The nanobody covered a mostly helical surface on a cytosolic protein from Staphylococcus, where charged and polar side chains lay among leucines and aromatic rings. All structures and binding changes here were predicted by computation, not measured.

Target sequence, possibly a single domain: MFTTYKNINELENAYDEERKQLNDAFNQIDELRHQTRKKCEQMYDHFLYLKHKMNYSEDAMIRMTRIIESFDRETNQRIRHHEMKLEDYKDELRREYLKQSDRIEGDE

Starting nanobody: QVQLVESGGGLVQAGGTLKLSCAASGSISSFMRLAWYRQAPGKQRELVASIVDGFLISYADSVKGRFTISKDNAENTLYLRMNSLKPEDTAVYYCKASELARGRALVYWGQGTQVTVSS

Computed backbone of the complex, before any changes:
């Protein structure tokens, strides 16, 4: 069932609420990017410490580096996918708002 | 078409715990936003907690640290675990599921479940 608002004040309040939730979601996406970068940096640092202490071969270093880079690439791909879904939802929300706003103003 | 039915409300003493459930008659995994709202007597309905895109969670400031929203896609159920309940949490609690795609607005509300917190 579609929610159809009868007056502009109710429509504006509902739209503002949805936008606030979307803005928070976009902020969480940005934080997730930051935490991913931080995690990858921590993994590199920890591995360099272990290499120095455990005398790992250069070949072992290359393999571990590839694992960290693959994690970074895959995680950022997933983040971009979710960001695009939020952008699409934001666009649909704006279109619904304009549609209902035009309907209400046309009735007045 | 999805129907939402809330349950788990009741009377509880201040400091108590309740777990609300919102059972959906169909899949909720594709909905962009799943949320709990509440409406106290004489007040406007307010957002309590939401999940966006299945994992992006937010809470109203008044419930942060006390309430936990979660979902189970296999059971098509949204949850709200409420700890450290206060009399001001007394309200009818509603679940909401929404998806806006391809020129469609799909918004579903439950009928509500009463939560009463006594002093």
């Amino acid at each position: 069932m579609f929610t159809t608002y009868k007056n502009i004040n109710e429509l504006e309040n509902a739209y503002d609420e949805e936008r606030k939730q979307l803005n928070d979601a976009f902020n969480q996406i940005d934080e997730l990017r930051h935490q991913t970068r931080k995690k990858c940096e921590q993994m590199y640092d920890h591995f360099l410490y272990l290499k120095h202490k455990m005398n790992y071969s250069e070949d072992a270093m290359i393999r571990m580096t590839r694992i960290i880079e693959s994690f970074d690439r895959e995680t950022n791909q997933r983040i971009r996918h979710h960001e695009m879904k939020l952008e699409d939802y934001k666009d649909e929300l704006r279109r619904e708002y304009l549609k209902q706003s035009d309907r209400i103003e046309g009735d007045e | 078409q999805v129907q939402l039915v809330e349950s788990g409300g009741g009377l509880v003493q201040a400091g108590g715990t309740l777990k609300l459930s919102c059972a959906a008659s169909g899949s909720i995994s594709s909905f962009m936003r799943l949320a709990w709202y509440r409406q106290a007597p004489g007040k406007q309905r307010e957002l309590v907690a939401s999940i966006v895109d299945g994992f992006l969670i937010s809470y109203a400031d008044s419930v942060k640290g006390r309430f936990t929203i979660s979902k189970d896609n296999a059971e098509n159920t949204l949850y709200l675990r409420m700890n450290s309940l206060k009399p001001e949490d007394t309200a009818v609690y509603y679940c909401k599921a929404s998806e806006l795609a391809r020129g469609r607005a799909l918004v579903y509300w439950g009928q509500g479940t009463q939560v009463t917190v006594s002093s």

Residues are numbered sequentially along each chain, not by an antibody scheme. Each step mutated the template, meaning the best design up to then.

## Step 1: E99R

Probably, E99R left the binder holding the target just as tightly. This CDR3 position only grazed the target's Tyr89 with either charge, which may explain its tolerance. The template was unchanged.

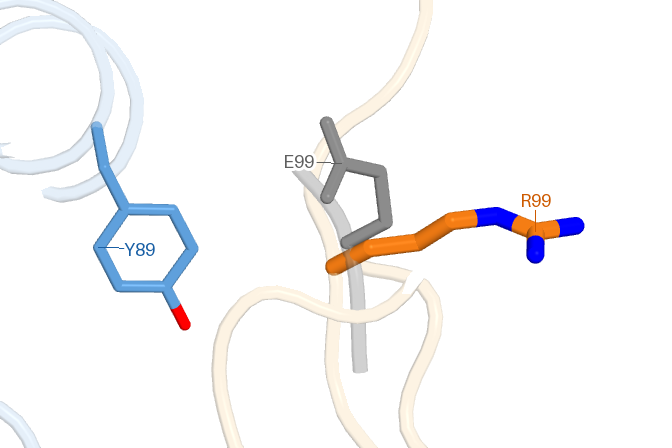
E99R beside Tyr89, with the old side chain gray, the new one orange and target residues blue. The close-ups each come from a single predicted structure, whose polar contacts are dashed; the discussion ignores those that don't recur across predictions.

## Step 2: R33E

R33E was scored, and the predicted verdict was a heavy loss. In CDR1, Arg33 had lain against the target's Gln21 and formed a salt bridge with Glu18. The variant could not be placed reliably, so repulsion between Glu33 and Glu18 was only a plausible explanation.

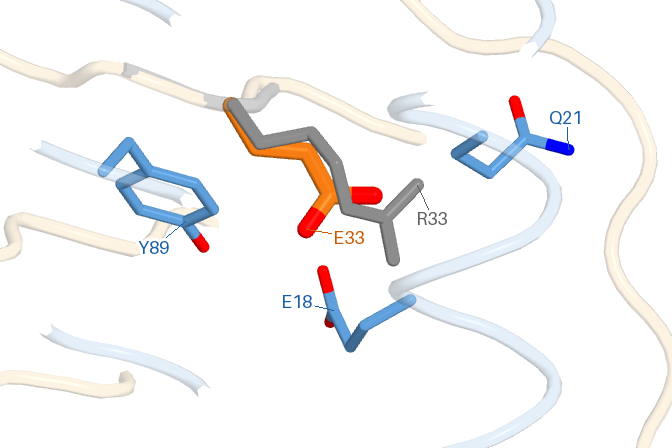
R33E laid onto the earlier pose, with Glu18, Gln21 and Tyr89.

## Step 3: R33T

The bottom line on R33T was improved predicted binding, and it became the template. Threonine gave up the salt bridge and only brushed the target. However, the binder's Tyr37 and Lys96 now hydrogen-bonded to the target's Gln21 in place of Ser50 and Ser58, and its Arg45 paired with Glu17. A small, neutral residue apparently let the neighbours settle more favorably.

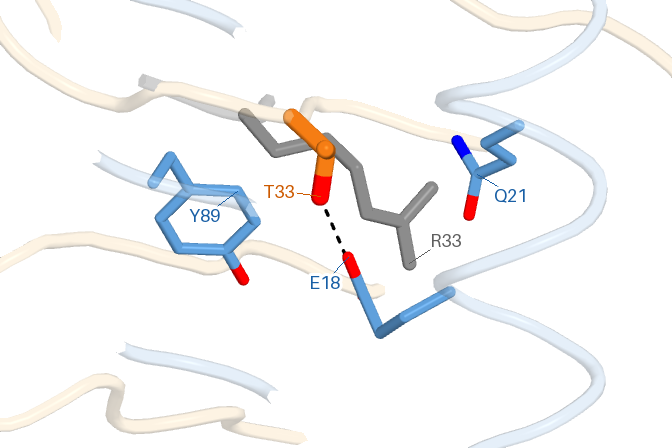
R33T with Glu18, Gln21 and Tyr89.

## Step 4: S98A

Scoring placed S98A below the template in predicted binding. Ser98, in CDR3, had hydrogen-bonded to the target's Tyr89. Alanine lacked the hydroxyl and made only faint contact, so losing that bond was the likely cost in this template.

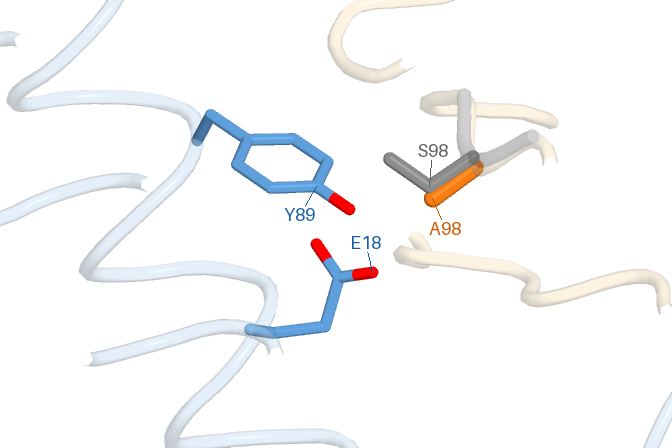
S98A with Glu18 and Tyr89.

## Step 5: S58I

What S58I did to modelled binding was weaken it sharply. Ser58, in CDR2, had skimmed the target's Asp24 and Gln28, whereas isoleucine pressed on Gln21 and Asp24. The binder's Lys96 lost its bond to Gln21, suggesting that the hydrophobic bulk disturbed this polar patch.

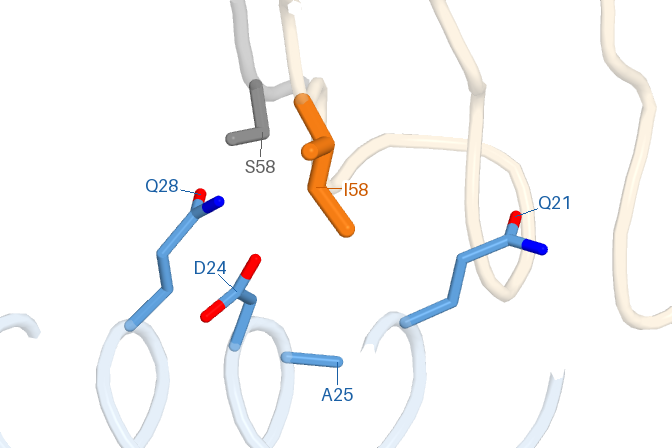
S58I with Gln21, Asp24, Ala25 and Gln28.

## Step 6: Y108W

Y108W was predicted to leave the binder holding the target less tightly. Tyr108, at the end of CDR3, had rested on the target's Met1. The larger ring lost that contact and came only loosely against Phe2 and Thr3.

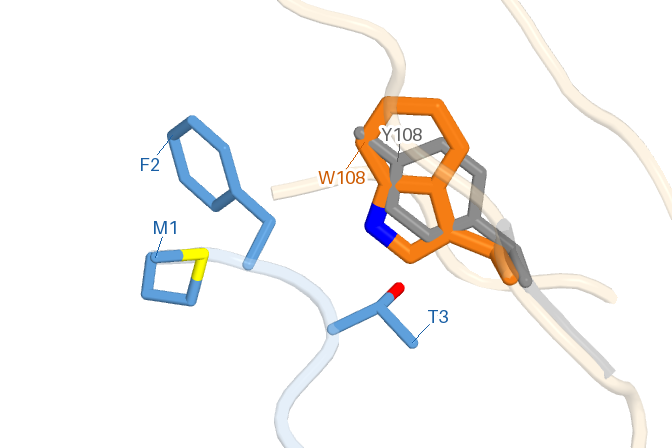
Y108W with Met1, Phe2 and Thr3.

## Step 7: V52I

V52I was scored next, with a computed verdict of a loss. In CDR2, isoleucine kept valine's contact with the target's Ala25 and added Gln21, but the binder's Val107 came away from Glu18. The extra carbon may have shifted an already snug fit.

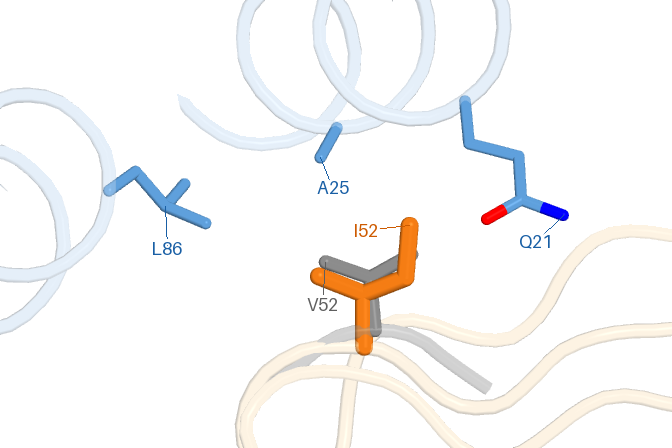
V52I with Gln21, Ala25 and Leu86.

## Step 8: G103R

For G103R, the bottom line was poorer predicted binding. Gly103, in CDR3, had scarcely met the target's Glu92. Arginine formed a salt bridge there but also approached the target's Arg95. That repulsion, or the loss of glycine's backbone freedom, may have outweighed the new pairing.

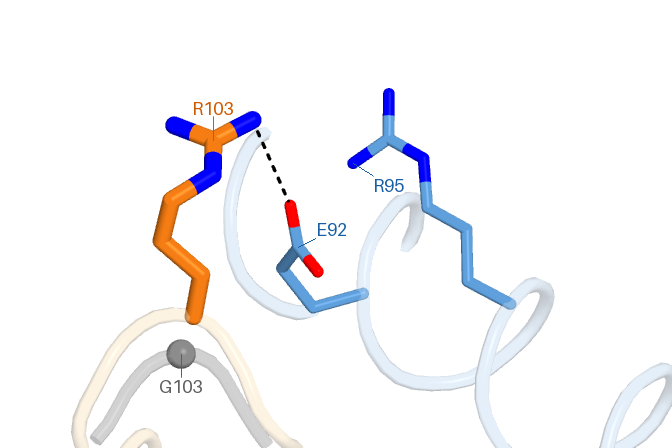
G103R with Glu92 and Arg95.

## Step 9: S98D

The model placed S98D far below the template. Serine's hydrogen bond to the target's Tyr89 had anchored this position, and with aspartate no reliable pose emerged. As at position 33, a carboxylate near the target's Glu18 was the likely problem.

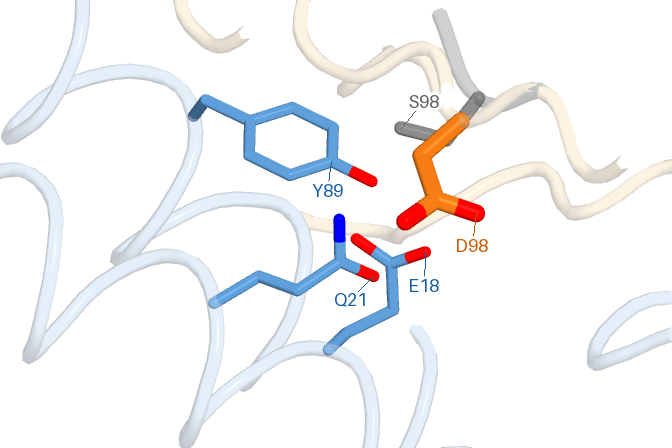
S98D laid onto the earlier pose, with Glu18, Gln21 and Tyr89.

## Step 10: L100N

L100N left predicted binding about as it was. Like leucine, asparagine lay against the target's Tyr89 and Glu92, and it added a hydrogen bond to Asp88. That bond perhaps just offset the cost of taking a polar group out of water. The template kept Leu100 in CDR3.

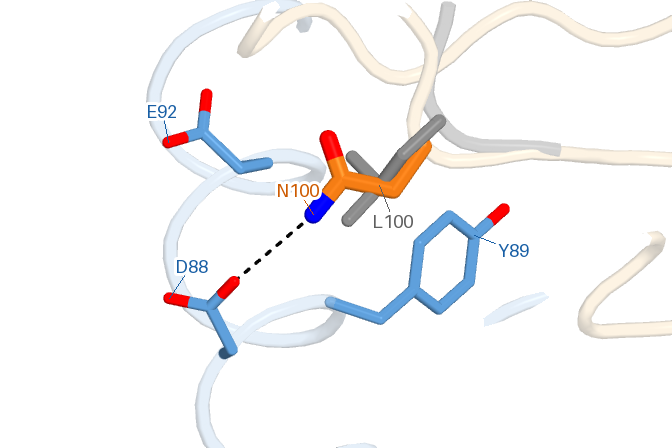
L100N with Asp88, Tyr89 and Glu92.

## Step 11: G103T

G103T probably loosened the binder's hold, according to the model. Threonine, like glycine, hardly reached the target's Glu92, and the binder's Arg104 gained contact with Phe2, so the contacts did not explain the loss. With arginine also faring worse, the loop may have needed glycine's flexibility.

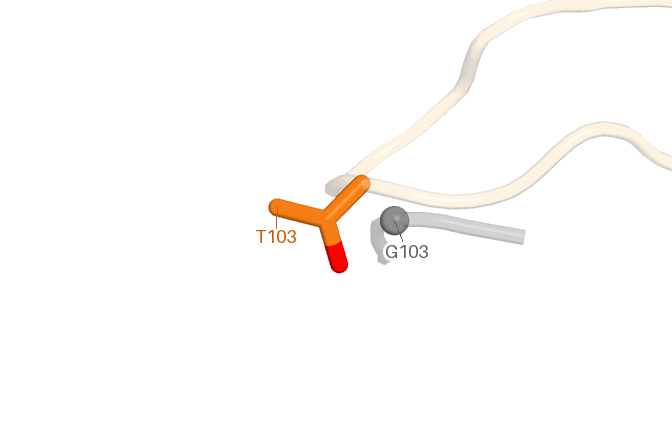
G103T, with no target residue close enough to be drawn.

## Step 12: M32V

The computed verdict on M32V was neutral. In CDR1, valine kept methionine's contact with the target's Tyr89 but lost Lys85, while the binder's Val52 gained Leu86. These changes seemed to balance, and Met32 stayed.

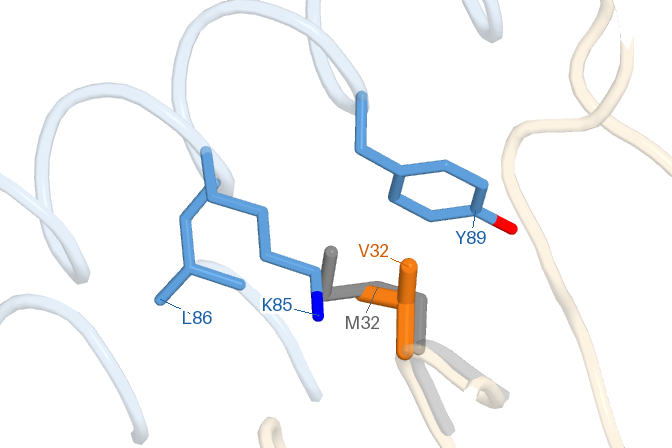
M32V with Lys85, Leu86 and Tyr89.

## Step 13: A105W

The bottom line on A105W was better predicted binding, and it was carried forward. Ala105, in CDR3, had touched the target's Tyr89 and Leu93. Tryptophan reached across Tyr5, Ala14, Tyr15, Glu18, Leu93 and Glu96, apparently filling a partly hydrophobic hollow between helices. Among other shifts, the binder's Ser98 lost its hydrogen bond to Tyr89.

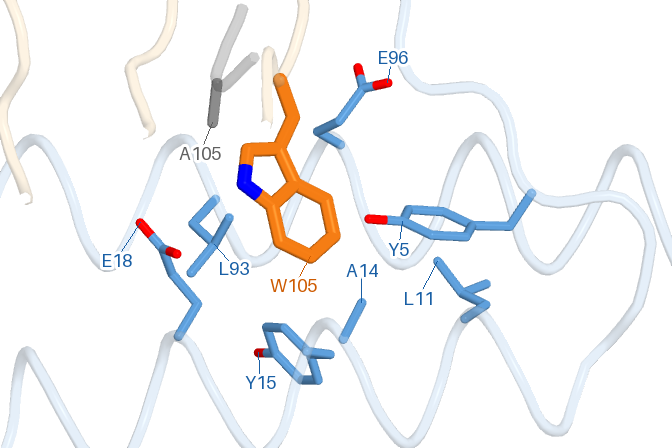
A105W with Tyr5, Leu11, Ala14, Tyr15, Glu18, Leu93 and Glu96.

## Step 14: R104Q

Scoring put R104Q about level with the template in predicted binding. Arg104, in CDR3, had leaned on the target's Phe2, whereas glutamine only grazed Glu96. The Phe2 contact seemed to matter little, and the template retained arginine.

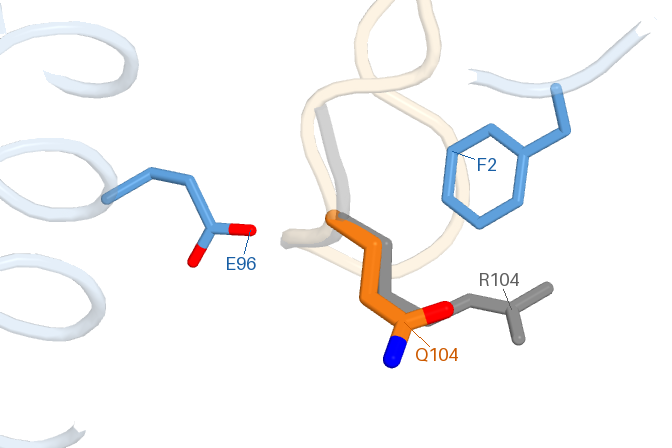
R104Q with Phe2 and Glu96.

## Step 15: S98A

What S98A did to predicted binding this time was strengthen it, giving a new template. With Trp105 present, Ser98 had been bonded to the target's Glu18 instead of Tyr89. Alanine made little contact, and the binder's Thr33 switched its hydrogen bond from Gln21 to Glu18 while packing against both. Unlike in step 4, the serine hydroxyl seemed to have been competing with a better-placed partner.

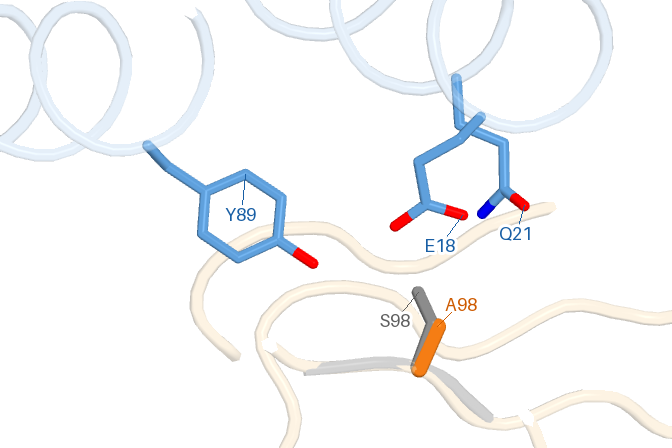
S98A with Glu18, Gln21 and Tyr89.

## Step 16: A98P

A98P was expected to leave the binder less tightly bound. Proline sat more closely against the target's Glu18 than alanine had, but the binder's Arg45 ceded its Glu17 salt bridge to Lys96, and its Leu47 left Lys20. The rigid ring may have distorted the base of CDR3.

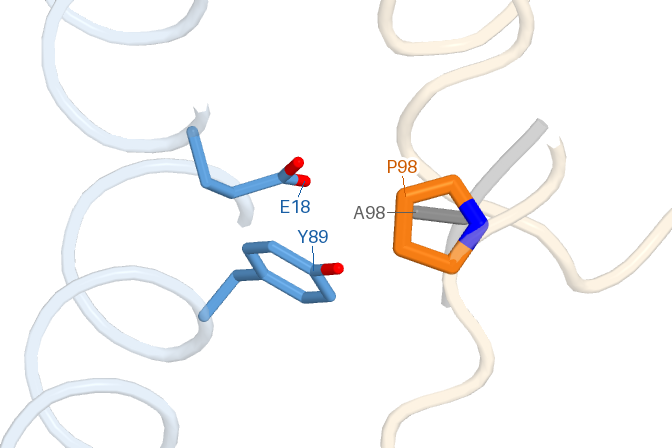
A98P with Glu18 and Tyr89.

## Step 17: W105F

W105F was scored, and the predicted verdict was a loss. Phenylalanine kept contact with the target's Leu93 and Glu96 and picked up Met1 and Tyr89, but gave up Tyr5, Ala14, Tyr15 and Glu18. Its backbone hydrogen bond moved from Thr3 to Phe2. The smaller ring appeared unable to span the hollow.

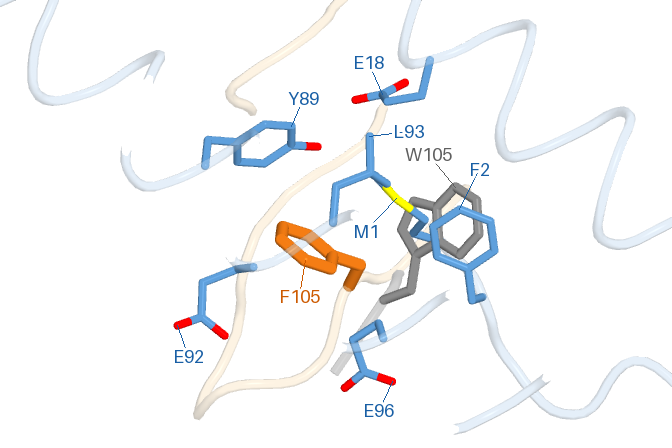
W105F with Met1, Phe2, Glu18, Tyr89, Glu92, Leu93 and Glu96.

## Step 18: W105I

For W105I, the bottom line was much poorer predicted binding. Isoleucine packed only along the helix bearing the target's Tyr89, Glu92 and Leu93, and the binder's Thr33 lost its hold on Glu18 and Gln21. Hydrophobicity without tryptophan's reach seemed insufficient.

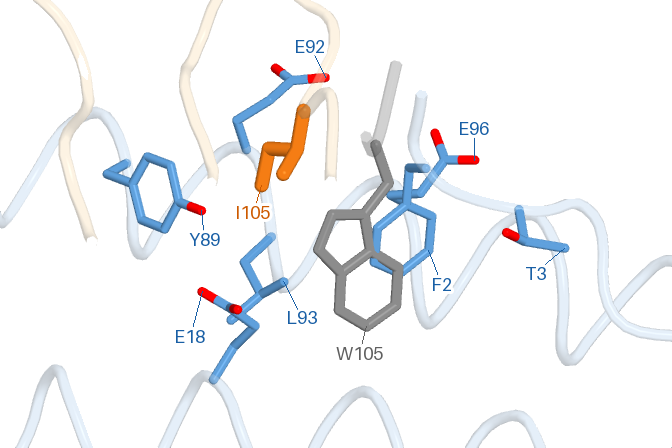
W105I with Phe2, Thr3, Glu18, Tyr89, Glu92, Leu93 and Glu96.

## Step 19: W105V

The model ranked W105V far below the template. Valine lay against the target's Tyr89, Glu92, Leu93 and Glu96, lacking both tryptophan's reach to Tyr5 and Tyr15 and its backbone bond to Thr3. This again pointed to the value of a broad ring.

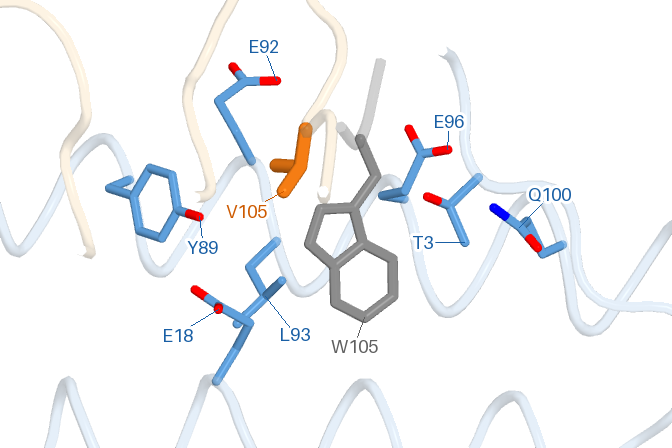
W105V with Thr3, Glu18, Tyr89, Glu92, Leu93, Glu96 and Gln100.

## The resulting design

The best design was R33T/S98A/A105W, from step 15. Its interface was confidently modelled, and its predicted binding was far better than that of the start.

Final sequence: QVQLVESGGGLVQAGGTLKLSCAASGSISSFMTLAWYRQAPGKQRELVASIVDGFLISYADSVKGRFTISKDNAENTLYLRMNSLKPEDTAVYYCKAAELARGRWLVYWGQGTQVTVSS

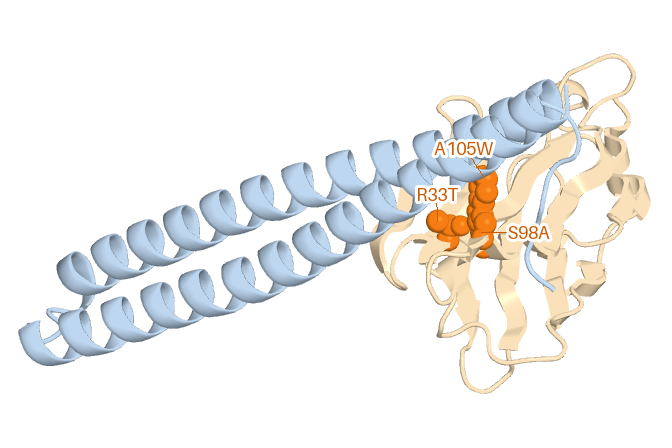
The whole final complex, with the target pale blue, the binder pale orange and the mutated side chains as orange spheres.

## What the target wanted

The predictions favored tryptophan at binder position 105, spanning the target's Tyr5, Ala14, Tyr15, Glu18, Leu93 and Glu96. Every smaller residue tried there did worse. Near the target's Glu18 and Gln21, they favored small, uncharged side chains: threonine at 33 and, once Trp105 was present, alanine at 98.

Around these, the binder's Arg45 and Lys96 paired with the target's Glu17 and Glu18, its Asp53 paired with Lys85, and its Tyr37 hydrogen-bonded to Gln21. The binder's Phe55 and Leu56 supplied hydrophobic packing, although none of these supporting residues was tested by mutation. Positions 32, 99, 100 and 104 tolerated the replacements tried.

The predictions argued most strongly against acidic residues at binder positions 33 and 98, isoleucine at 58, and isoleucine or valine at 105. They also disfavored proline at 98 and enlarging Val52, Gly103 or Tyr108.